Designing a minibinder for a Burkholderiaceae dehydrogenase

The binder covers a largely hydrophobic surface made of a helix, an exposed strand edge and the residues around them. The target is a 3-hydroxyisobutyrate dehydrogenase-like beta-hydroxyacid dehydrogenase from Burkholderiaceae, possibly just one domain of it. Structures and outcomes here are computed, so every verdict on binding is a prediction, not a measurement.

Target sequence: METGFCGPGLMGAPMIRHLLHAGHSVHLWNRTRAKAEALRAEGAHVVDTPRELAARCDAVLLCVADAAAVEQIVFGPAGLLDGGSRRGAPLARCLCRPRHAHG

Starting binder, 77 residues: PSRAQRAFVRLIEEIEANRQGPESRLERLGRRLHAVMRAMLGPAADGITVRVWRFRKSEDGPLLLVVIEFHPEEDSQ

Modelled complex:
């Protein structure tokens, strides 16, 4: 089970450790790389960009302090959806895709 | 590992297993995750929001994002 994780800070690191102890393959990214690197010794994989998380994982956890960080990680340069929904960013930001909207 | 910590892992596994499932189920799982995080973190979790987002990414299926947003400064007013 391949799980991506952004934000392995004070709150995120315990979550990552629980996933690792349960046998998950966890792939990490953090703006401050040293925080992600600290968990490599515990079995986590560290990637250079959020885009690499999206390439390797079907689910990514974001553990962040504000909505601006979410937007940067998801839609920013080399973000989770960079190259996929960046050209259609307004629609891709919908909490749930508007599957119920027809017409 | 505490009971809440084990529940956290189980909920993440359930959310991942429902990647292509009904949105209402993912929303319900997100609310359960919020409750588990409150048990795991105590008062620090009062400013936490949890959302599960699903984006179409490729023909292989959607990308699932579990967004855990912390607001400790706001909560500590």

At the start, the binder's first helix lies against target Met15, His18 and Leu19, and its second helix reaches target Met11 and Met15. Its second strand forms backbone hydrogen bonds with target Asp58, Val60, Leu62 and Val64. Every replacement is made in the binder, on the running best.

How does phenylalanine 8 to tyrosine affect the bound state?

Result: It is predicted to be destabilised, and the starting design stays. In the first helix, Phe8 rests against target Met15, His18 and Leu19. Tyrosine trades Leu19 for Pro14, the binder shifts, and binder Gln5 loses its hydrogen bond to target His18. The added hydroxyl probably fits poorly in this greasy spot.

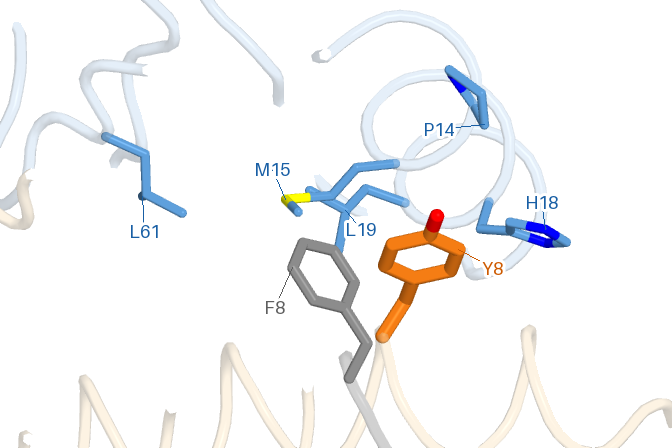
Phenylalanine 8 to tyrosine near target Met15, His18 and Leu19, with the old side chain gray, the new one orange and target residues blue. Each close-up shows one of several predicted models, with close polar atoms joined by dashes; some don't hold up in repeat predictions, and the text doesn't count them.

Does valine 67 to leucine give the target a stronger partner than the running best?

Result: No, a much weaker one is predicted. This second-strand valine only grazes target Leu62 and Val70, and leucine adds just a faint touch of Val64, while binder Leu41 loses target Met11. These changes hardly explain so large a drop, though the strand may prefer a side chain branched close to the backbone, as valine is.

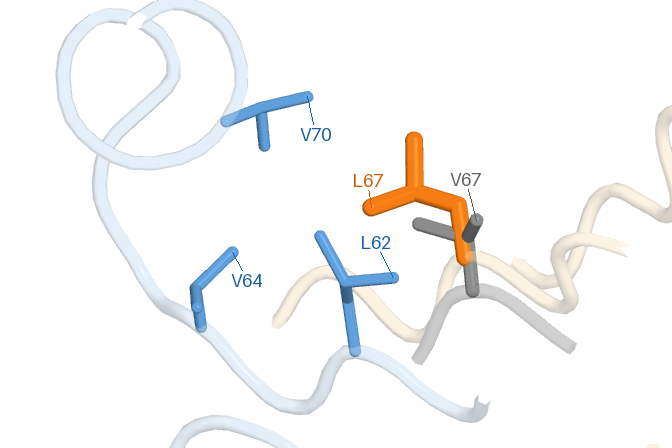
Valine 67 to leucine beside target Leu62, Val64 and Val70.

Where does the proline 62 to alanine mutant land relative to the running best?

Result: On par in the prediction, and it is not kept. Either residue in this loop only brushes target Asp58, so proline's rigidity seems to matter little to the interface.

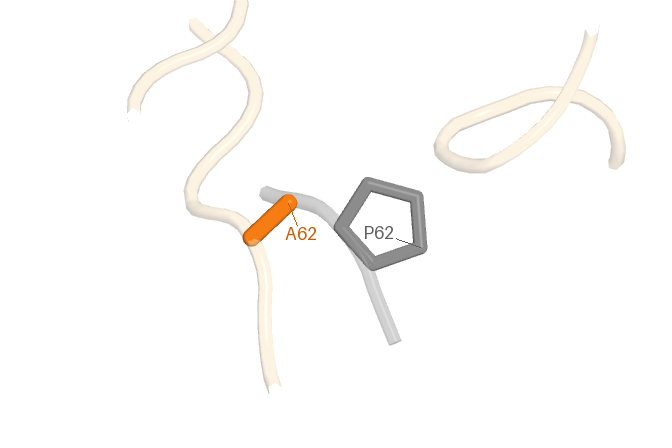
Proline 62 to alanine, with no target residue close enough to be drawn.

What does leucine 63 to alanine do to the bound state?

Result: It is predicted to be greatly destabilised, with no reliable placement of the binder. Leu63, early in the second strand, lies in light contact with target Ala54, Cys57 to Val60, Leu80 and Leu81. Its bulk may fill a hollow or brace the strand in a way a methyl group cannot.

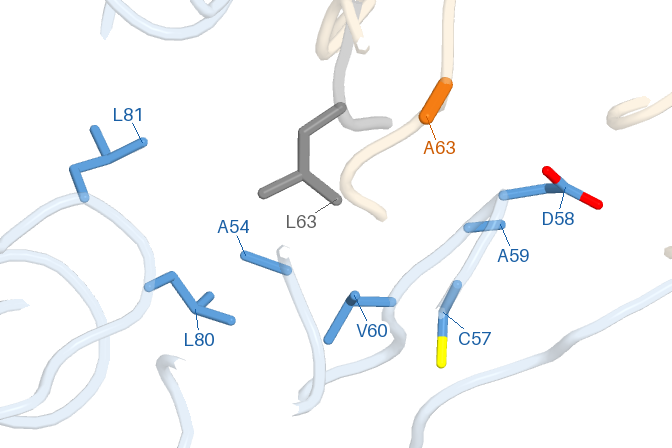
Leucine 63 to alanine among target Ala54, Val60, Leu80 and Leu81.

Could phenylalanine 55 to aspartate make a stronger partner for the target?

Result: No, a far weaker one is expected, and no dependable complex emerges. In the first strand, Phe55 leans on target Leu81 and Arg93. A short, charged side chain is probably costly to bury beside the leucine, even with an arginine nearby.

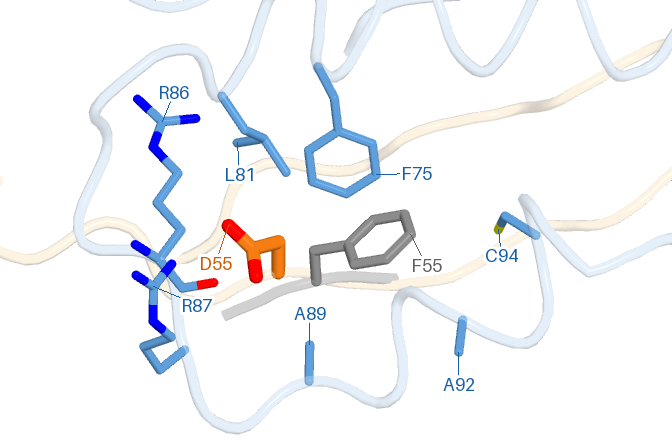
Phenylalanine 55 to aspartate near target Phe75, Leu81 and Ala92.

Where does a mutant with valine 9 to phenylalanine and methionine 37 to glutamine land?

Result: Far below the running best in predicted binding, with its position on the target uncertain. Val9 in the first helix meets target His18 and Ala22, and Met37 in the second meets target Met15. The ring may crowd the first site, or the amide may spoil the second, but their effects cannot be separated.

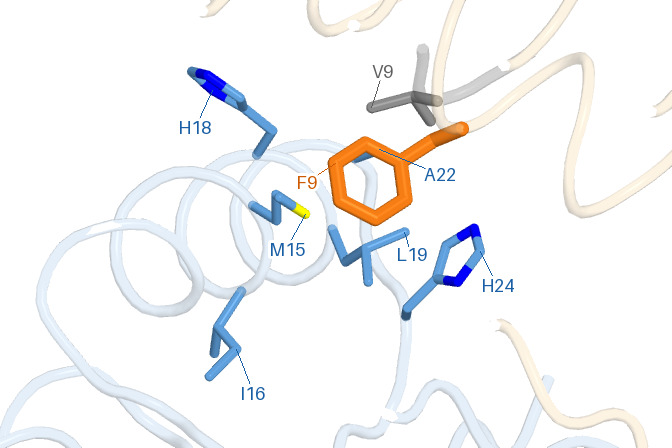
Valine 9 to phenylalanine near target His18, Leu19 and Ala22, with the mutant laid onto the earlier design's pose.

How do arginine 19 to lysine and lysine 57 to tyrosine together affect the bound state?

Result: It is predicted to be heavily destabilised, and no trustworthy arrangement is found. Both sit in loops, where Arg19 forms a salt bridge with target Asp58 and Lys57 touches target Ala54. Lysine keeps the charge with less reach, and tyrosine adds a bulky ring. Either could be responsible.

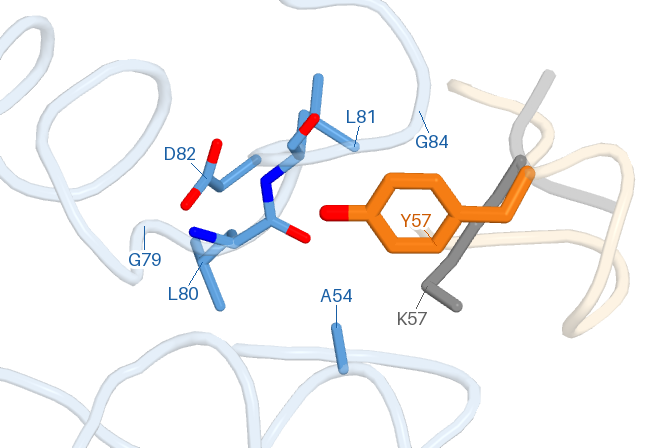
Lysine 57 to tyrosine near target Ala54, Leu80 and Leu81, with the mutant laid onto the earlier design's pose.

Do leucine 65 to phenylalanine and phenylalanine 70 to glutamine yield a stronger partner?

Result: No, an equivalent one is predicted, and neither is kept. On the second strand, Phe65 retains the leucine's contacts with target Leu62, Val74 and Leu80 and adds Leu81. Gln70 loses target Cys63 but keeps Met11 and the backbone hydrogen bond to Val64. Both may be tolerated, or a gain may offset a loss.

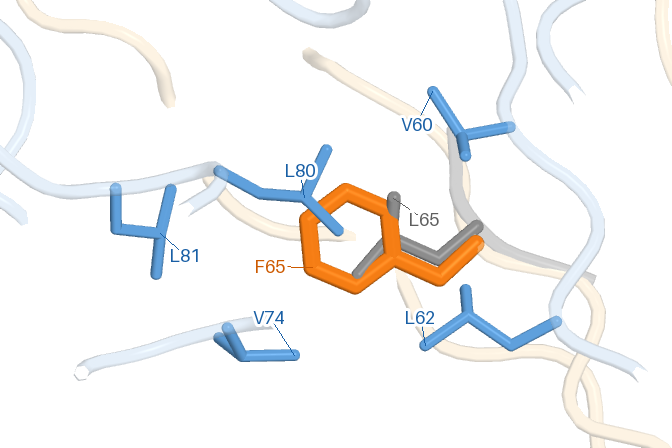
Leucine 65 to phenylalanine among target Leu62, Val74, Leu80 and Leu81.

Where do phenylalanine 55 to histidine and phenylalanine 70 to alanine leave the design?

Result: Level with the running best in the prediction, so neither carries forward. His55 holds target Leu81 but loses Arg93. Ala70 gives up target Met11 and Cys63, which binder Ile48 and Ile68 respectively pick up. Its backbone bond to target Val64 survives, suggesting that the side chain at position 70 is dispensable.

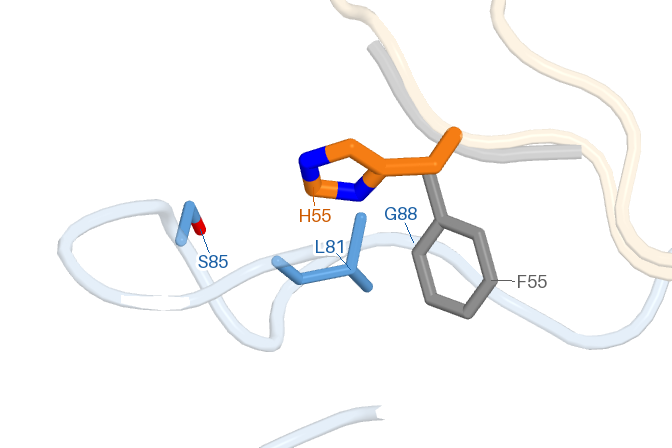
Phenylalanine 55 to histidine near target Leu81, Ser85 and Gly88, with the old binder laid onto the new pose.

What is the impact of phenylalanine 55 to tyrosine on the bound state?

Result: It is predicted to be essentially unaltered, and phenylalanine stays. Tyrosine keeps target Leu81 and exchanges Arg93 for Phe75. This site appears to have room for a hydroxyl when a ring still covers the leucine.

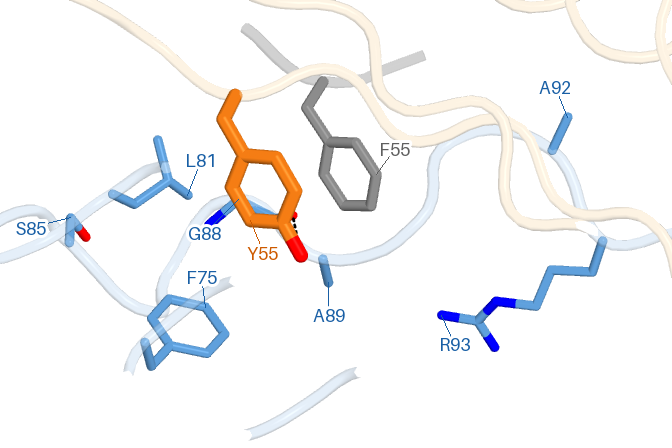
Phenylalanine 55 to tyrosine near target Phe75, Leu81 and Arg93.

Is the phenylalanine 55 to leucine mutant a stronger partner than the running best?

Result: No, a comparable one is expected, and it is set aside. Leucine meets target Leu91 in place of Leu81 and Arg93. Binder Leu63 settles closer to target Ala54, Asp58 and Ala59, while binder Arg19 loses its salt bridge. Taken together, the mutants at position 55 suggest a need for uncharged bulk, aromatic or not.

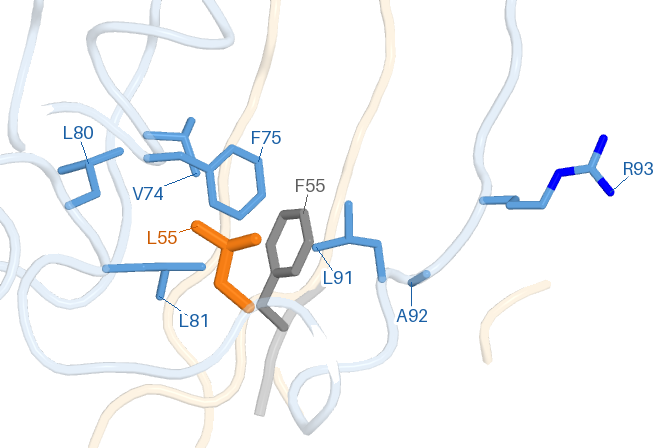
Phenylalanine 55 to leucine near target Leu81, Leu91 and Arg93.

Where does the leucine 41 to tyrosine mutant land?

Result: Above the running best in predicted binding, and it takes over. In the second helix, Leu41 touches only target Met11. Tyrosine keeps that contact, reaches target Met15 and hydrogen bonds to the backbone of Met11. The gain plausibly comes from a ring that covers both methionines while carrying a polar anchor.

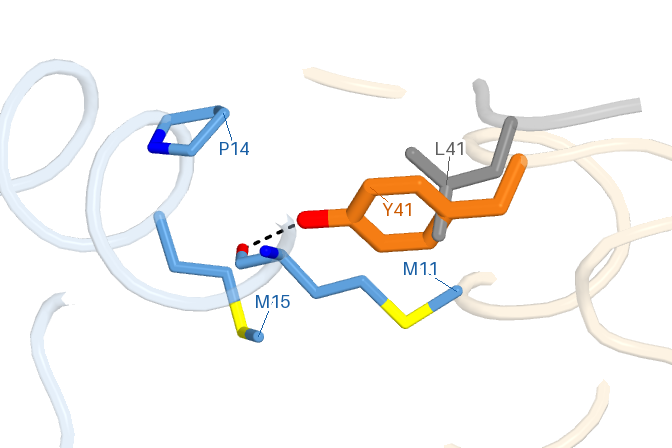
Leucine 41 to tyrosine beside target Met11, Pro14 and Met15.

How does histidine 71 to leucine affect the bound state?

Result: It is predicted to be about unchanged, so histidine remains. This loop residue just skims target Ala65, and leucine makes no lasting contact. Extra hydrophobicity probably has nothing to work against here.

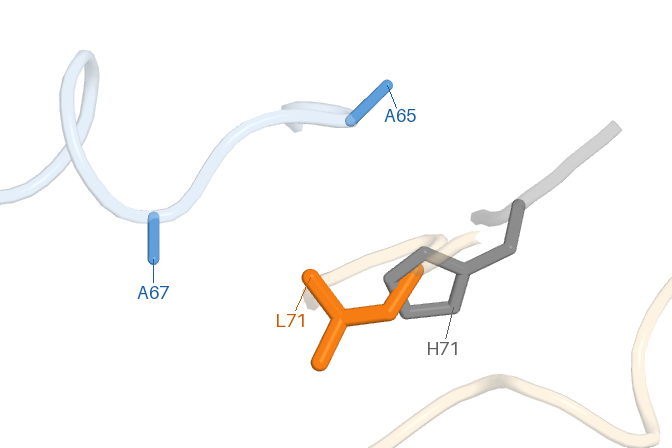
Histidine 71 to leucine near target Ala65 and Ala67.

Does phenylalanine 70 to methionine give the target a stronger partner?

Result: No, an equal one is predicted, and it is not adopted. Methionine keeps target Met11, Cys63 and the backbone bond to Val64, losing Ala65. Binder Tyr41 exchanges target Met15 for Pro14. Again, position 70 seems to contribute mainly through its backbone.

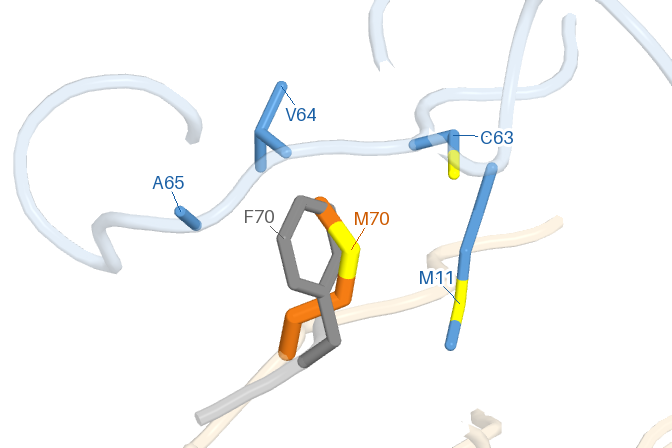
Phenylalanine 70 to methionine near target Met11, Cys63, Val64 and Ala65.

Where does a mutant with valine 67 to threonine and isoleucine 68 to phenylalanine land?

Result: Above the running best in the prediction, and both replacements carry forward. Thr67 adds target Leu62 to the valine's contact with Val70 and, unlike the earlier leucine, keeps valine's branched shape. Phe68 retains target Met15, Cys63 and the backbone bonds to Leu62 and Val64, and also reaches Leu61. The ring may fill the space between the target's helix and strand more fully, but neither replacement can be credited alone.

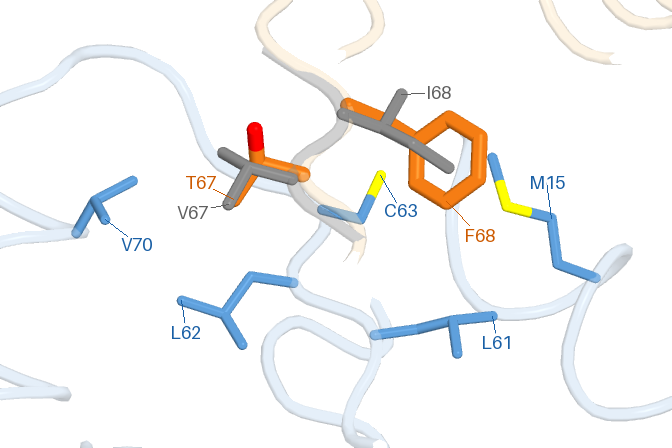
Valine 67 to threonine and isoleucine 68 to phenylalanine against target Met15, Leu61, Leu62, Cys63 and Val70.

What does tryptophan 53 to glutamate do to the bound state?

Result: It is predicted to be stabilised, and this mutant becomes the running best. By this stage, Trp53 in the first strand rests against target Arg93. Glutamate keeps that contact and adds a salt bridge, while binder Glu69 gains target Val64. Matching the arginine's charge appears to be worth more than a large ring.

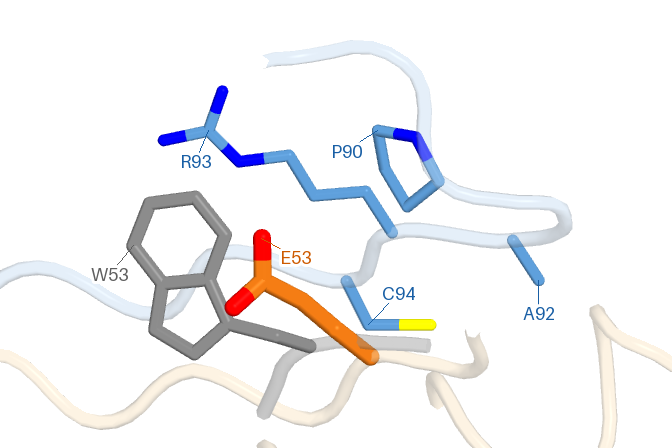
Tryptophan 53 to glutamate near target Pro90, Ala92, Arg93 and Cys94.

Could arginine 51 to threonine make a stronger partner than the running best?

Result: No, a weaker one is expected, so arginine stays. In the first strand, Arg51 lies along target Leu95, and threonine touches both Leu95 and Arg93. However, binder Phe8 loses target His18, and binder Glu16 loses target Ala59 and its hydrogen bond to Thr3. These distant losses may outweigh the local gain, though their cause is unclear.

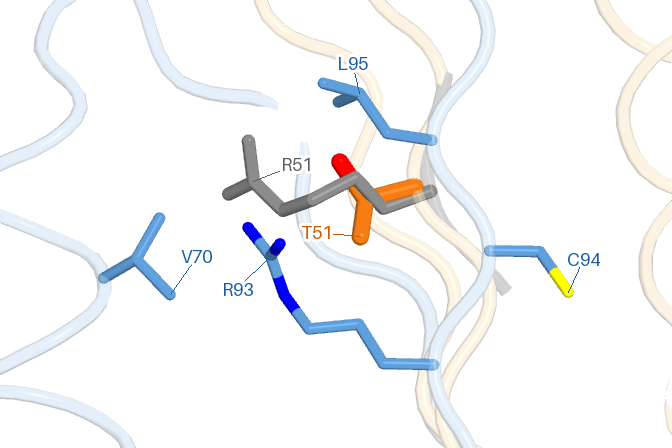
Arginine 51 to threonine near target Val70, Arg93 and Leu95.

Where does the valine 66 to isoleucine mutant land?

Result: Below the running best in predicted binding, and valine is retained. Both residues touch target Leu61 and make backbone bonds to target Val60 and Leu62. Despite some new contacts along the first helix, binder Phe8 again loses target His18, and binder Glu16 loses target Thr3 and Ala59. The extra carbon may nudge that helix out of place.

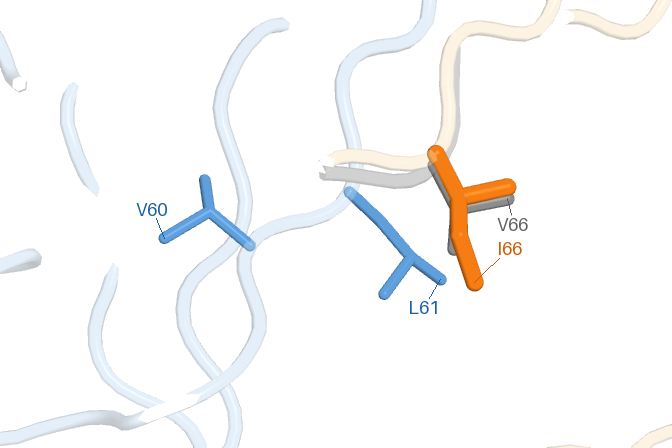
Valine 66 to isoleucine beside target Val60 and Leu61.

The overall best carries leucine 41 to tyrosine, tryptophan 53 to glutamate, valine 67 to threonine and isoleucine 68 to phenylalanine. It is predicted to bind far better than the starting design, with a confidently modelled interface.

Final binder: PSRAQRAFVRLIEEIEANRQGPESRLERLGRRLHAVMRAMYGPAADGITVRVERFRKSEDGPLLLVTFEFHPEEDSQ

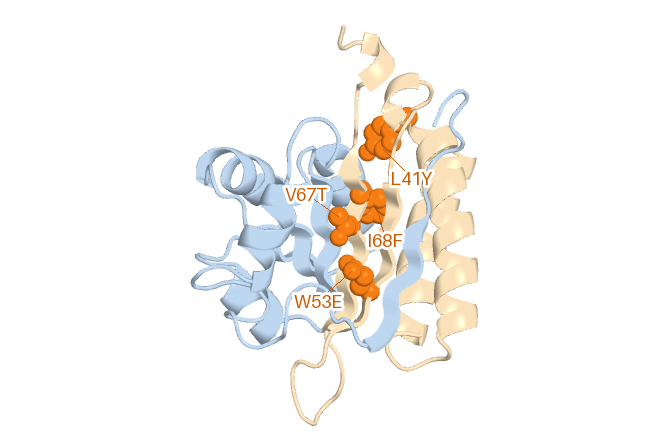
The whole final complex, with the target pale blue, the binder pale orange and side chains that differ from the start as orange spheres.

What does this target want from a binder?

The predictions favor backbone pairing on two fronts. Binder positions 64, 66, 68 and 70 bond to the target stretch from Asp58 to Val64, and positions 50, 52 and 54 bond to the stretch from Leu91 to Cys96. Between the target's helix and strand, they favor hydrophobic cover of Met15, Leu19 and Leu61 by binder Phe8, Ile12, Val66 and Phe68, the last tested only alongside Thr67.

Polar groups are favored where they have a partner: binder Tyr41 with the backbone of target Met11, Glu53 with target Arg93, and Glu16 with target Thr3. Position 55 suits a sizeable uncharged side chain, and leucine at 63 and arginine at 51 are best kept. Positions 62, 70 and 71 appear permissive.

The predictions argue against tyrosine at 8, threonine at 51, aspartate at 55, alanine at 63, isoleucine at 66 and leucine at 67. They also disfavor Phe9 combined with Gln37, and Lys19 combined with Tyr57, without showing which member of each pair is the problem.